Side-chain swaps in an antibody against a nuclear transport factor 2 family protein

The surface this antibody Fv covers is made of helices, beta strands and their connecting loops, with a mix of nonpolar and charged side chains. It belongs to a nuclear transport factor 2 family protein from Actinomycetes. All structures and binding effects here are computed, not measured.

Target sequence: MATSTPTARTDIAAALTDLLLTPGLELTEAVERHFAPDYRQRTDGRWDDRDEFMAHIAHLRTIVAGGSVQVLDEVAQGDRYADRHIIDVAKTDGSTVRTEVYLFGEFAPDGRFRRIEEATLMIEGADADRNLGSAR

Starting design: VH: EVQLQQSGPELVRPGASMKISCKASGYDFEFFNMNWVKQSHGKNLEWIGLIRPFSDKTSYNQKFKGKATLTVDKSSSTAYMELLSLTSEDSAVYYCARRDWDYWIGDDSAYWGQGTTLTVSS VL: QAVVTQESALTTSPGETVTLTCRSSTGAITREDGPNWVQEKPDHLFTGLIGGTSIRTPGVPARFSGSLIGDKAALTITGAQTEDEAIYFCALDHDKRWVFGGGTKLTVL

Here is the predicted structure of the unmutated complex.
Amino acid sequence: MATSTPTARTDIAAALTDLLLTPGLELTEAVERHFAPDYRQRTDGRWDDRDEFMAHIAHLRTIVAGGSVQVLDEVAQGDRYADRHIIDVAKTDGSTVRTEVYLFGEFAPDGRFRRIEEATLMIEGADADRNLGSAR
Amino acid sequence: EVQLQQSGPELVRPGASMKISCKASGYDFEFFNMNWVKQSHGKNLEWIGLIRPFSDKTSYNQKFKGKATLTVDKSSSTAYMELLSLTSEDSAVYYCARRDWDYWIGDDSAYWGQGTTLTVSS
Amino acid sequence: QAVVTQESALTTSPGETVTLTCRSSTGAITREDGPNWVQEKPDHLFTGLIGGTSIRTPGVPARFSGSLIGDKAALTITGAQTEDEAIYFCALDHDKRWVFGGGTKLTVL
Repeated sequence: MATSTPTARTDIAAALTDLLLTPGLELTEAVERHFAPDYRQRTDGRWDDRDEFMAHIAHLRTIVAGGSVQVLDEVAQGDRYADRHIIDVAKTDGSTVRTEVYLFGEFAPDGRFRRIEEATLMIEGADADRNLGSAR
Repeated sequence: EVQLQQSGPELVRPGASMKISCKASGYDFEFFNMNWVKQSHGKNLEWIGLIRPFSDKTSYNQKFKGKATLTVDKSSSTAYMELLSLTSEDSAVYYCARRDWDYWIGDDSAYWGQGTTLTVSS
Repeated sequence: QAVVTQESALTTSPGETVTLTCRSSTGAITREDGPNWVQEKPDHLFTGLIGGTSIRTPGVPARFSGSLIGDKAALTITGAQTEDEAIYFCALDHDKRWVFGGGTKLTVL
């Protein structure tokens, strides 16, 4: 039986850690490390290209003081990827947020993410209360 | 402390062009989109377009294609809007604005310049 | 392109609760429309109040809240104050394009 060597691929937890939880790592370096030049992301129905994605991360970096990432389920085959993970964030104002993320992704040939489509569910924080209130 | 400081009011003649500046401070200018908005007759707001400083890419409301040109100077953290072939219809207050939206943490903020009044008069 | 409709004017009194609404011609407003609210005070002073349907901009008083009610986005001022007299704009964010409503003039007597 012939098997292919697995393509080296980005670890989602390492990527999110470099984006938000690694003090002193330049944003452009963090993004270059894990995301392809043609990266685009769809979050809760909104598409961002790579520049817009960097803008969102830059904003998050001004309010995140710390946190953790926990991958709960993860599947990859070829260039296709899917996971369920939790992001826990401590904000600079002392508050905390816990968000569950469900995503499907695609790797570029070099193993960086080329596309992610995701849905988010805030479990704890202001948006969790907002989501309950907005139902009525 | 995000601040957007616009250039002062302008009185121009029909047919001229003019450029409004928006100097940004308090954040990493190149990573945030800059939007431009027209307020006609003191009330109605229309989105003109945006520019992404990192890449210089622009997106325009179709109504303003050919009328407005958006540029940035990253070294001075300044966005510019040039308005061409001015008519009395272009008399308005113009704003630069930055809006953030976070898809993981749910933070959303908006910052507006103080406005630049443009009067087009013969 | 969507047409965003707001009440042209509302009157309230100090201490009262007032709700401003925002409707889209293309259908029910959802969180994906990114409804947000901006306050304009005299001398063209614009202040972002609510983004992402219900997220209060830091520094905005707690009496301001945003929500979705039926097919509309809503801005509720609980315990209106005289300084809340202003024009309030609703805006939708459709793929980075902003579509504004006509604004609601709120009078606080």

H: and L: mark the binder's heavy and light chains, and residues without a prefix are the target's. Numbering is sequential along each chain. Each step alters the running best, initially the starting design.

H:Phe32, in CDR-H1, rests against the helix residues Ala58 and His59. Would H:Phe32His be worth keeping? Not especially; predicted binding barely changes, and the running best stands. Histidine holds on to His59 but loses Ala58, which suggests that a smaller, more polar ring can serve here.

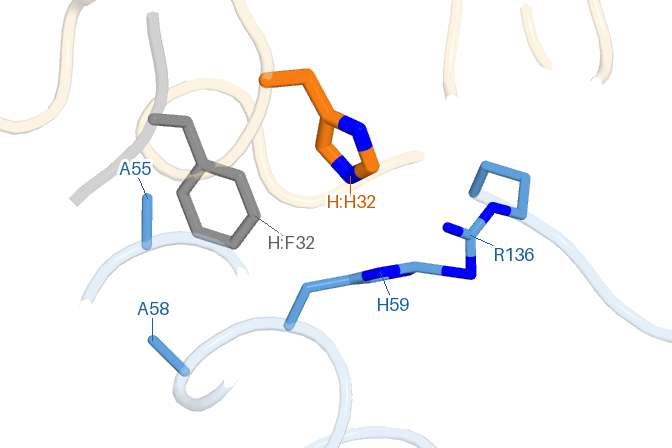
H:Phe32His near Ala55, Ala58 and His59, with the old side chain gray, the new one orange and target residues blue. Throughout, dashed lines are the polar contacts of just the one model drawn; the text follows the consensus of the predictions, so the two can differ.

Its neighbor H:Phe31 lies against Leu27, Thr28 and Ala58. Is the H:Phe31Gln version a better binder than the running best? No, it is predicted to be poorer. Glutamine touches His59 instead, and H:Phe32 loses Ala58. A flexible amide is probably a weak substitute for a ring on this largely nonpolar patch.

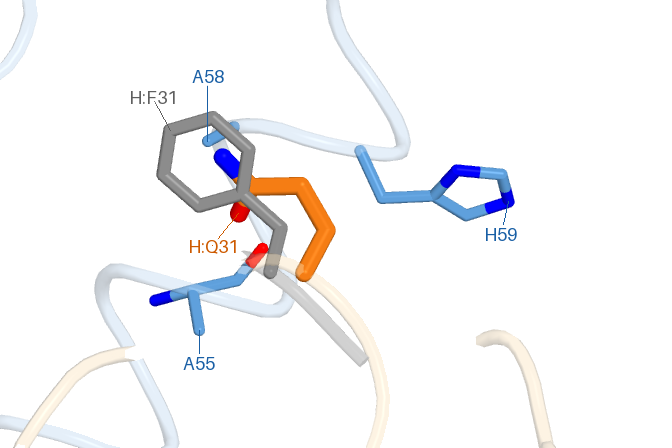
H:Phe31Gln near Ala55, Ala58 and His59, with the old binder laid onto the new pose.

What does H:Phe31Lys, replacing the same ring over Leu27, Thr28 and Ala58, do to the strength of the complex? It weakens it greatly in the prediction. No reliable pose emerges, so there are no new contacts to read. Together with glutamine, this suggests that the position favors a hydrophobic side chain over a polar or charged one.

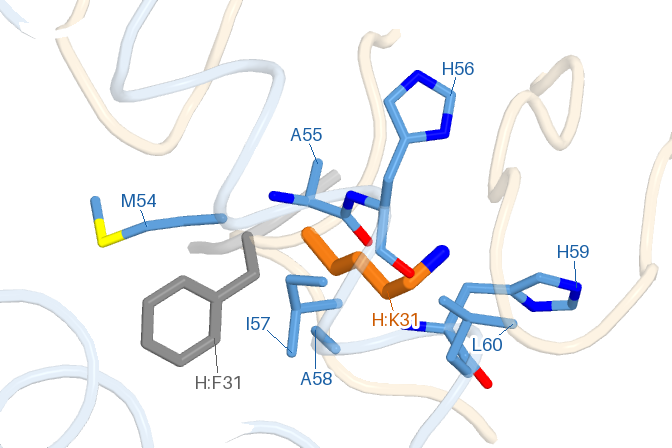
H:Phe31Lys laid onto the earlier pose, beside the target stretch from Met54 to Leu60.

L:Gly52, in CDR-L2, has no consistent contact with the target. Does L:Gly52Asp leave binding better or worse? Neither; it looks about equal in the model, and glycine stays. Aspartate forms a salt bridge with Arg46, while the L:Glu32 backbone loses its hydrogen bond to that arginine. The gain and loss may cancel.

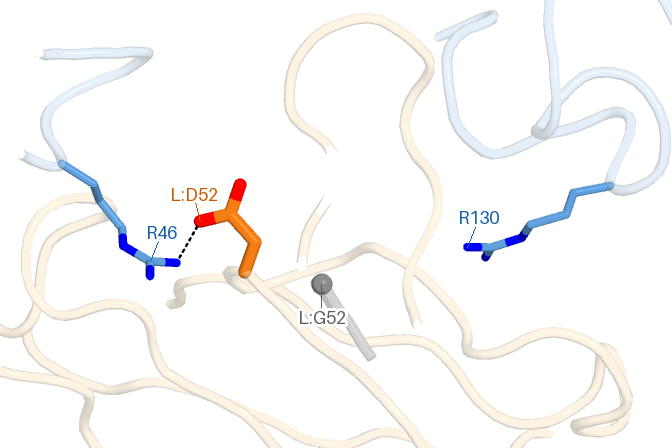
L:Gly52Asp with Arg46 and Arg130.

H:Gly106, in CDR-H3, only grazes Met122 and Asp127. True or false: the H:Gly106Ala variant and the running best bind about equally? True, as predicted, so the swap is not kept. Alanine merely brushes Met122. There seems to be room for a methyl group, but little for it to grip.

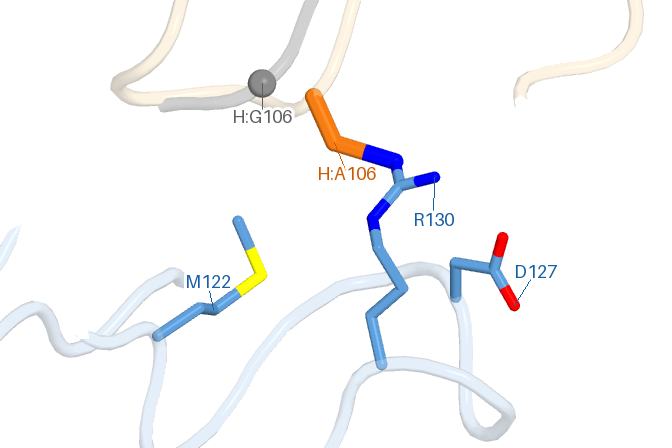
H:Gly106Ala with Met122, Asp127 and Arg130.

H:Phe54 in CDR-H2 contacts Thr28 and Met54, H:Tyr103 in CDR-H3 contacts Thr43 and His56, and L:Asp95 in CDR-L3 skims Trp47. Is binding impaired by H:Phe54Glu + H:Tyr103Val + L:Asp95Tyr? Yes, predicted binding is severely impaired, and the model finds no dependable pose. Two interface rings disappear and another arrives elsewhere, so this step alone cannot assign the blame.

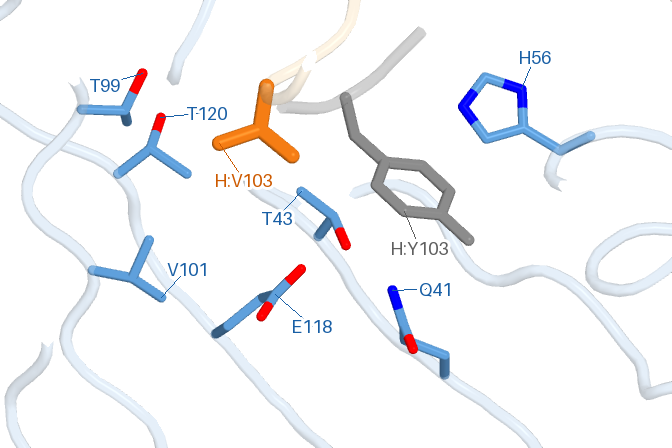
H:Tyr103Val with Thr43, His56, Glu118 and nearby strand residues.

H:Trp104, in CDR-H3, sits among Leu16, Leu20, Ile57, Leu60 and Ile87. It also touches and hydrogen-bonds to Glu118, and its backbone bonds to Thr99. Would H:Trp104Tyr be worth keeping? No, predicted binding declines. Tyrosine lies against Thr43 and makes none of those contacts. The larger indole probably suits this pocket because it combines a broad nonpolar face with a hydrogen-bond donor.

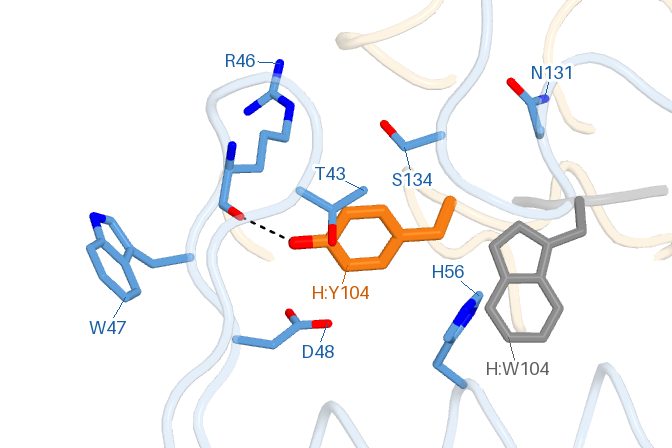
H:Trp104Tyr near Thr43, Arg46, Trp47 and His56, with the old binder laid onto the new pose.

L:Asp33, in CDR-L1, makes only glancing contact with Arg46. Is the L:Asp33Ala version a better binder than the running best? Yes, it is predicted to be better, and it becomes the running best. Alanine has no steady target contact, but the pose shifts: H:Phe31 leaves Leu27 and Thr28 for His59 and Thr62, and H:Arg52 gains a salt bridge with Asp51. The effect appears indirect, and local contacts do not explain it.

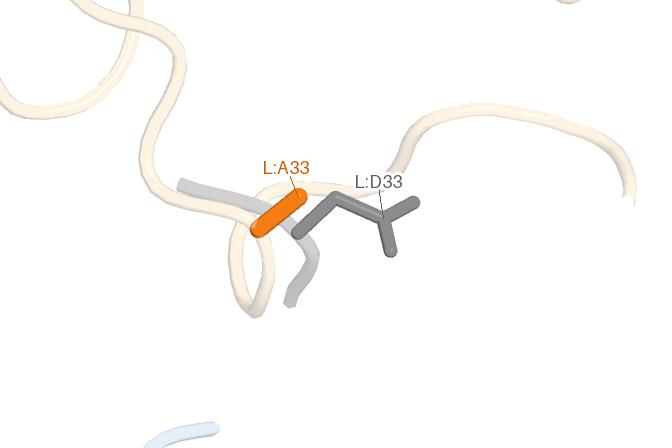
L:Asp33Ala with the old binder laid onto the new pose and no target residue close enough to draw.

L:Lys96, in CDR-L3, forms salt bridges with Asp48 and Glu52 and a hydrogen bond to the Trp47 backbone. What does L:Lys96His do to the strength of the complex? It is predicted to weaken it, so lysine stays. Histidine hydrogen-bonds to the same partners and to Arg46, but the salt bridges vanish and the contacts just gained by H:Phe31 and H:Arg52 are lost. In this setting, either the missing charge or the shifted pose could be the cost.

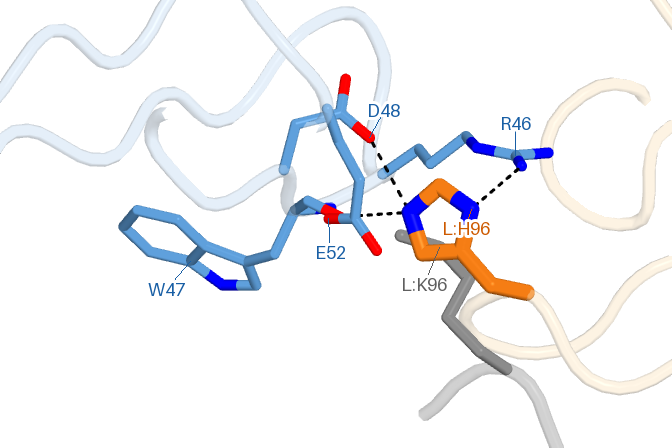
L:Lys96His with Arg46, Trp47, Asp48 and Glu52.

L:Gly34, in CDR-L1, hardly reaches Arg46. Does L:Gly34His leave binding better or worse? Better, by prediction, and it joins L:Ala33 in the running best. Histidine lies against Arg46 and hydrogen-bonds to the Asp44 backbone. The pose moves, and H:Lys57 gains a salt bridge with Asp49. A polar ring plausibly helps by reaching a target loop that glycine cannot.

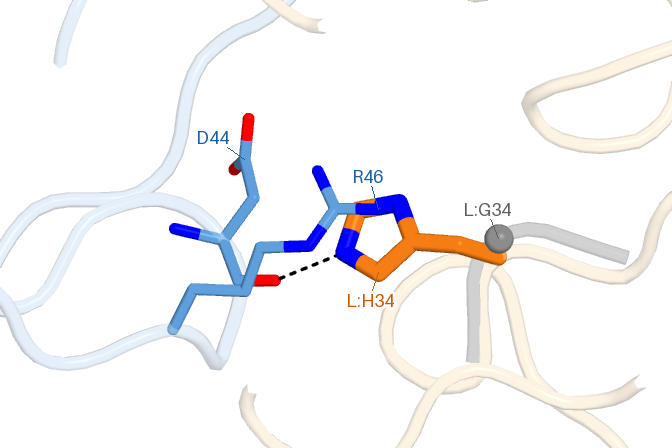
L:Gly34His with Asp44 and Arg46, the old binder laid onto the new pose.

H:Asp28 in CDR-H1 grazes Thr62, H:Arg52 in CDR-H2 forms salt bridges with Asp49 and Glu52, and L:Lys96 still engages Trp47, Asp48 and Glu52. True or false: the H:Asp28Thr + H:Arg52Gln + L:Lys96His variant and the running best bind about equally? False; the variant is predicted to bind better, and all three swaps carry forward.

H:Thr28 makes no steady contact, and H:Gln52 hydrogen-bonds to Glu52. L:His96 rests on Arg46 and Glu52 and bonds to Asp48 and the Trp47 backbone. Elsewhere, H:Asp107 gains a salt bridge with Lys91. No single swap can be credited. Since L:Lys96His fared worse alone in an earlier design, either its effect depends on its surroundings or its companions outweigh it.

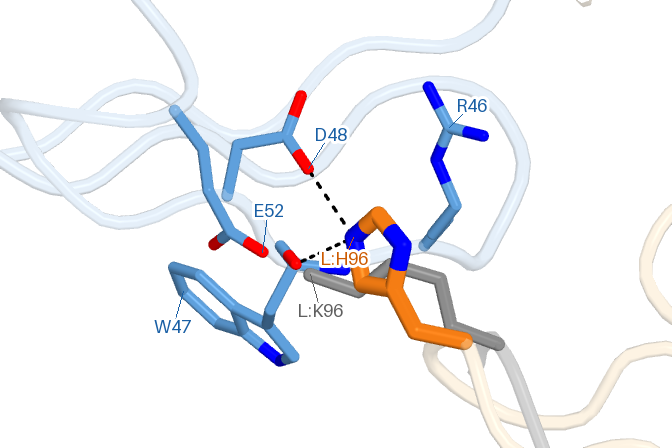
L:Lys96His with Arg46, Trp47, Asp48 and Glu52.

H:Ile105, in CDR-H3, now leans on Ile63 and Lys91. Is binding impaired by H:Ile105Asn? Yes, the prediction is that it suffers. Asparagine hydrogen-bonds to Lys91 but gives up Ile63, and as the pose shifts, H:Trp104 loses Ile87 and its bond to Thr99. Isoleucine's nonpolar bulk likely helps seat its neighbor in the pocket.

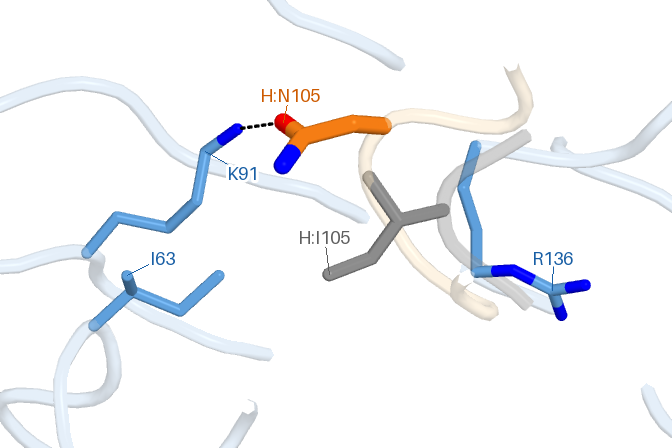
H:Ile105Asn with Ile63, Lys91 and Arg136, the old binder laid onto the new pose.

H:Ser55, in CDR-H2, sits against Asp51. Would H:Ser55Thr be worth keeping? No, modelled binding declines. Threonine still touches Asp51, but H:Phe54 loses that residue and H:Tyr103 loses its packing on Asp48. The added methyl may crowd the loop, though the contacts give no clear cause.

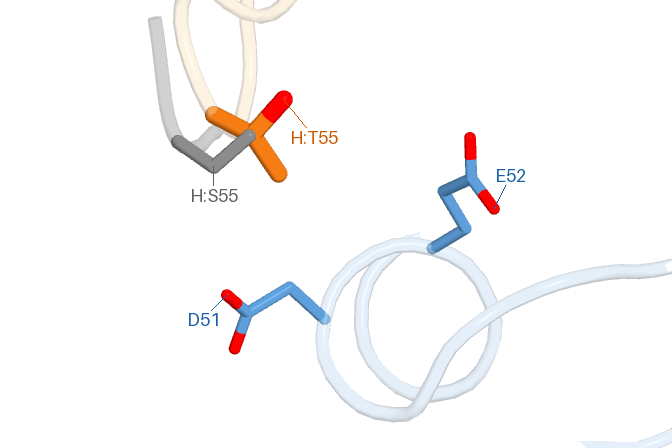
H:Ser55Thr with Asp51 and Glu52.

H:Asn33 in CDR-H1 brushes Glu52, H:Asp102 in CDR-H3 bonds to His59 and touches Leu60, and L:Ile55 in CDR-L2 rests on Asp127. Is the H:Asn33Met + H:Asp102Ser + L:Ile55Gln version a better binder than the running best? No, they are predicted to be on par, and nothing is kept. Methionine takes up contact with Glu52 as H:Gln52 loses it, serine only skims the helix, and L:Gln55 has no steady partner. The swaps may each be mild or may offset one another.

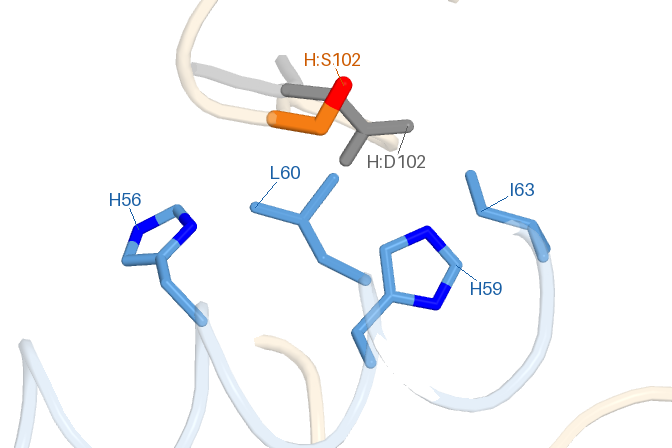
H:Asp102Ser with His56, His59, Leu60 and Ile63.

L:Asp95 now touches Trp47 and hydrogen-bonds to its backbone. What does L:Asp95Tyr do to the strength of the complex? It weakens it sharply in the model. Tyrosine keeps the touch but loses the bond, and CDR-L2 loses contacts with Asp127 and Arg130. A short hydrogen-bond acceptor probably fits this strand better than a bulky ring. The swap may also have contributed to the decline of the earlier triple that contained it.

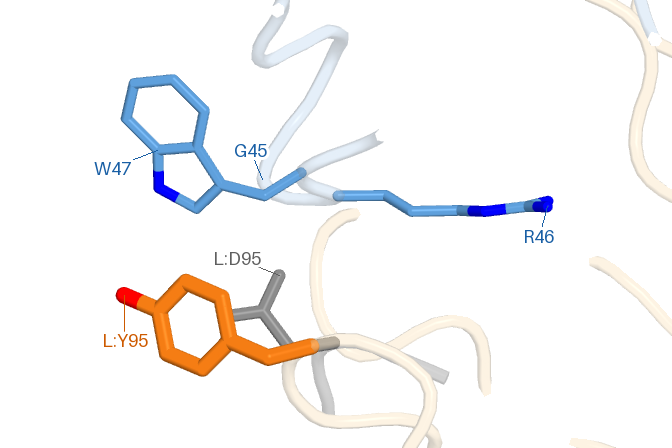
L:Asp95Tyr with Gly45, Arg46 and Trp47.

H:Lys57 in CDR-H2 forms salt bridges with Asp49 and Asp51, H:Gly106 grazes Met122, and L:Glu32 in CDR-L1 lies on Asp44 and Gly45. Does H:Lys57His + H:Gly106Asn + L:Glu32Lys leave binding better or worse? Far worse, by prediction, with no trustworthy pose. Lost salt bridges, added bulk in CDR-H3 and a reversed charge are all possible causes, and none is isolated.

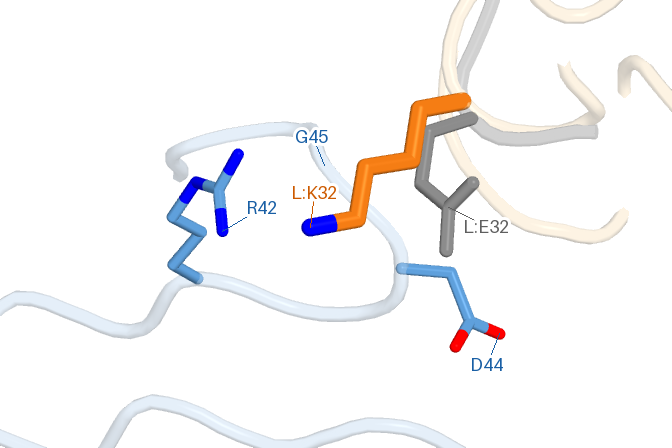
L:Glu32Lys laid onto the earlier pose, with Arg42, Asp44 and Gly45.

H:Tyr103 now lies among Thr43, Asp48, Phe53, His56, Ile57 and Leu60, with hydrogen bonds to Asp48 and, through its backbone, His56. True or false: the H:Tyr103Ser variant and the running best bind about equally? True in the prediction, and tyrosine stays. Serine bonds to Asp44 and touches Thr120, while H:Asp102 gains His56 and H:Ile105 gains Leu60 and a backbone bond to Lys91. The loop seems to compensate, so a residue with extensive contacts can still be replaceable.

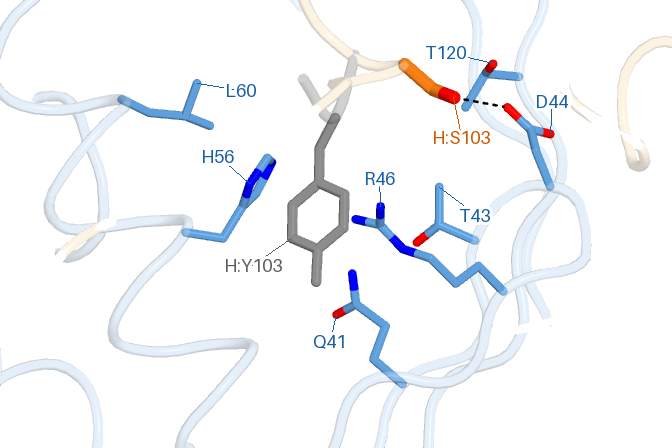
H:Tyr103Ser with Thr43, Asp44, His56, Leu60 and Thr120.

The best design overall carries H:Asp28Thr + H:Arg52Gln + L:Asp33Ala + L:Gly34His + L:Lys96His. It is predicted to bind far better than the start, with a confidently modelled interface.

Final design: VH: EVQLQQSGPELVRPGASMKISCKASGYTFEFFNMNWVKQSHGKNLEWIGLIQPFSDKTSYNQKFKGKATLTVDKSSSTAYMELLSLTSEDSAVYYCARRDWDYWIGDDSAYWGQGTTLTVSS VL: QAVVTQESALTTSPGETVTLTCRSSTGAITREAHPNWVQEKPDHLFTGLIGGTSIRTPGVPARFSGSLIGDKAALTITGAQTEDEAIYFCALDHDHRWVFGGGTKLTVL

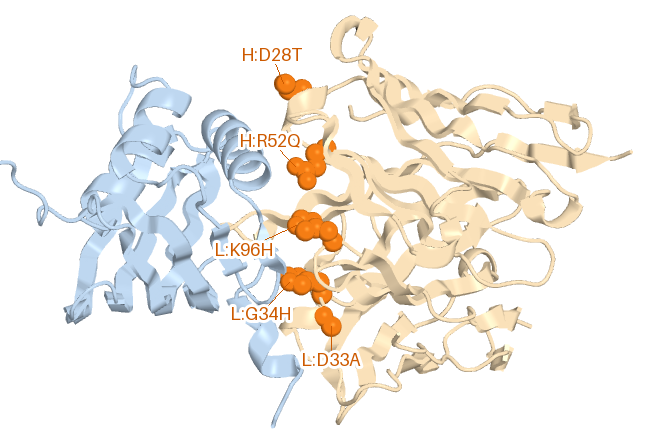
The whole final complex, with the target pale blue, the binder pale orange and side chains that differ from the start as orange spheres.

The predictions favor a hydrophobic core supplied by CDR-H3: tryptophan at H:104 in the pocket of Leu16, Leu20, Ile57, Leu60 and Ile87, and isoleucine at H:105 against Ile63 and Lys91. They also favor phenylalanine at H:31, on the helix near Ala58 and His59. Along the stretch from Asp44 to Glu52, they favor hydrogen-bonding side chains, notably histidine at L:34 and aspartate at L:95, with alanine preferred to aspartate at nearby L:33. H:Gln52 and L:His96 suit that stretch in the final design, but are supported only as part of a group with H:Thr28, and H:Lys57 is never tested alone.

Histidine at H:32, aspartate at L:52, alanine at H:106 and serine at H:103 are tolerated without predicted gain. The swaps to avoid, on these predictions, are glutamine or lysine at H:31, tyrosine at H:104 or L:95, asparagine at H:105 and threonine at H:55.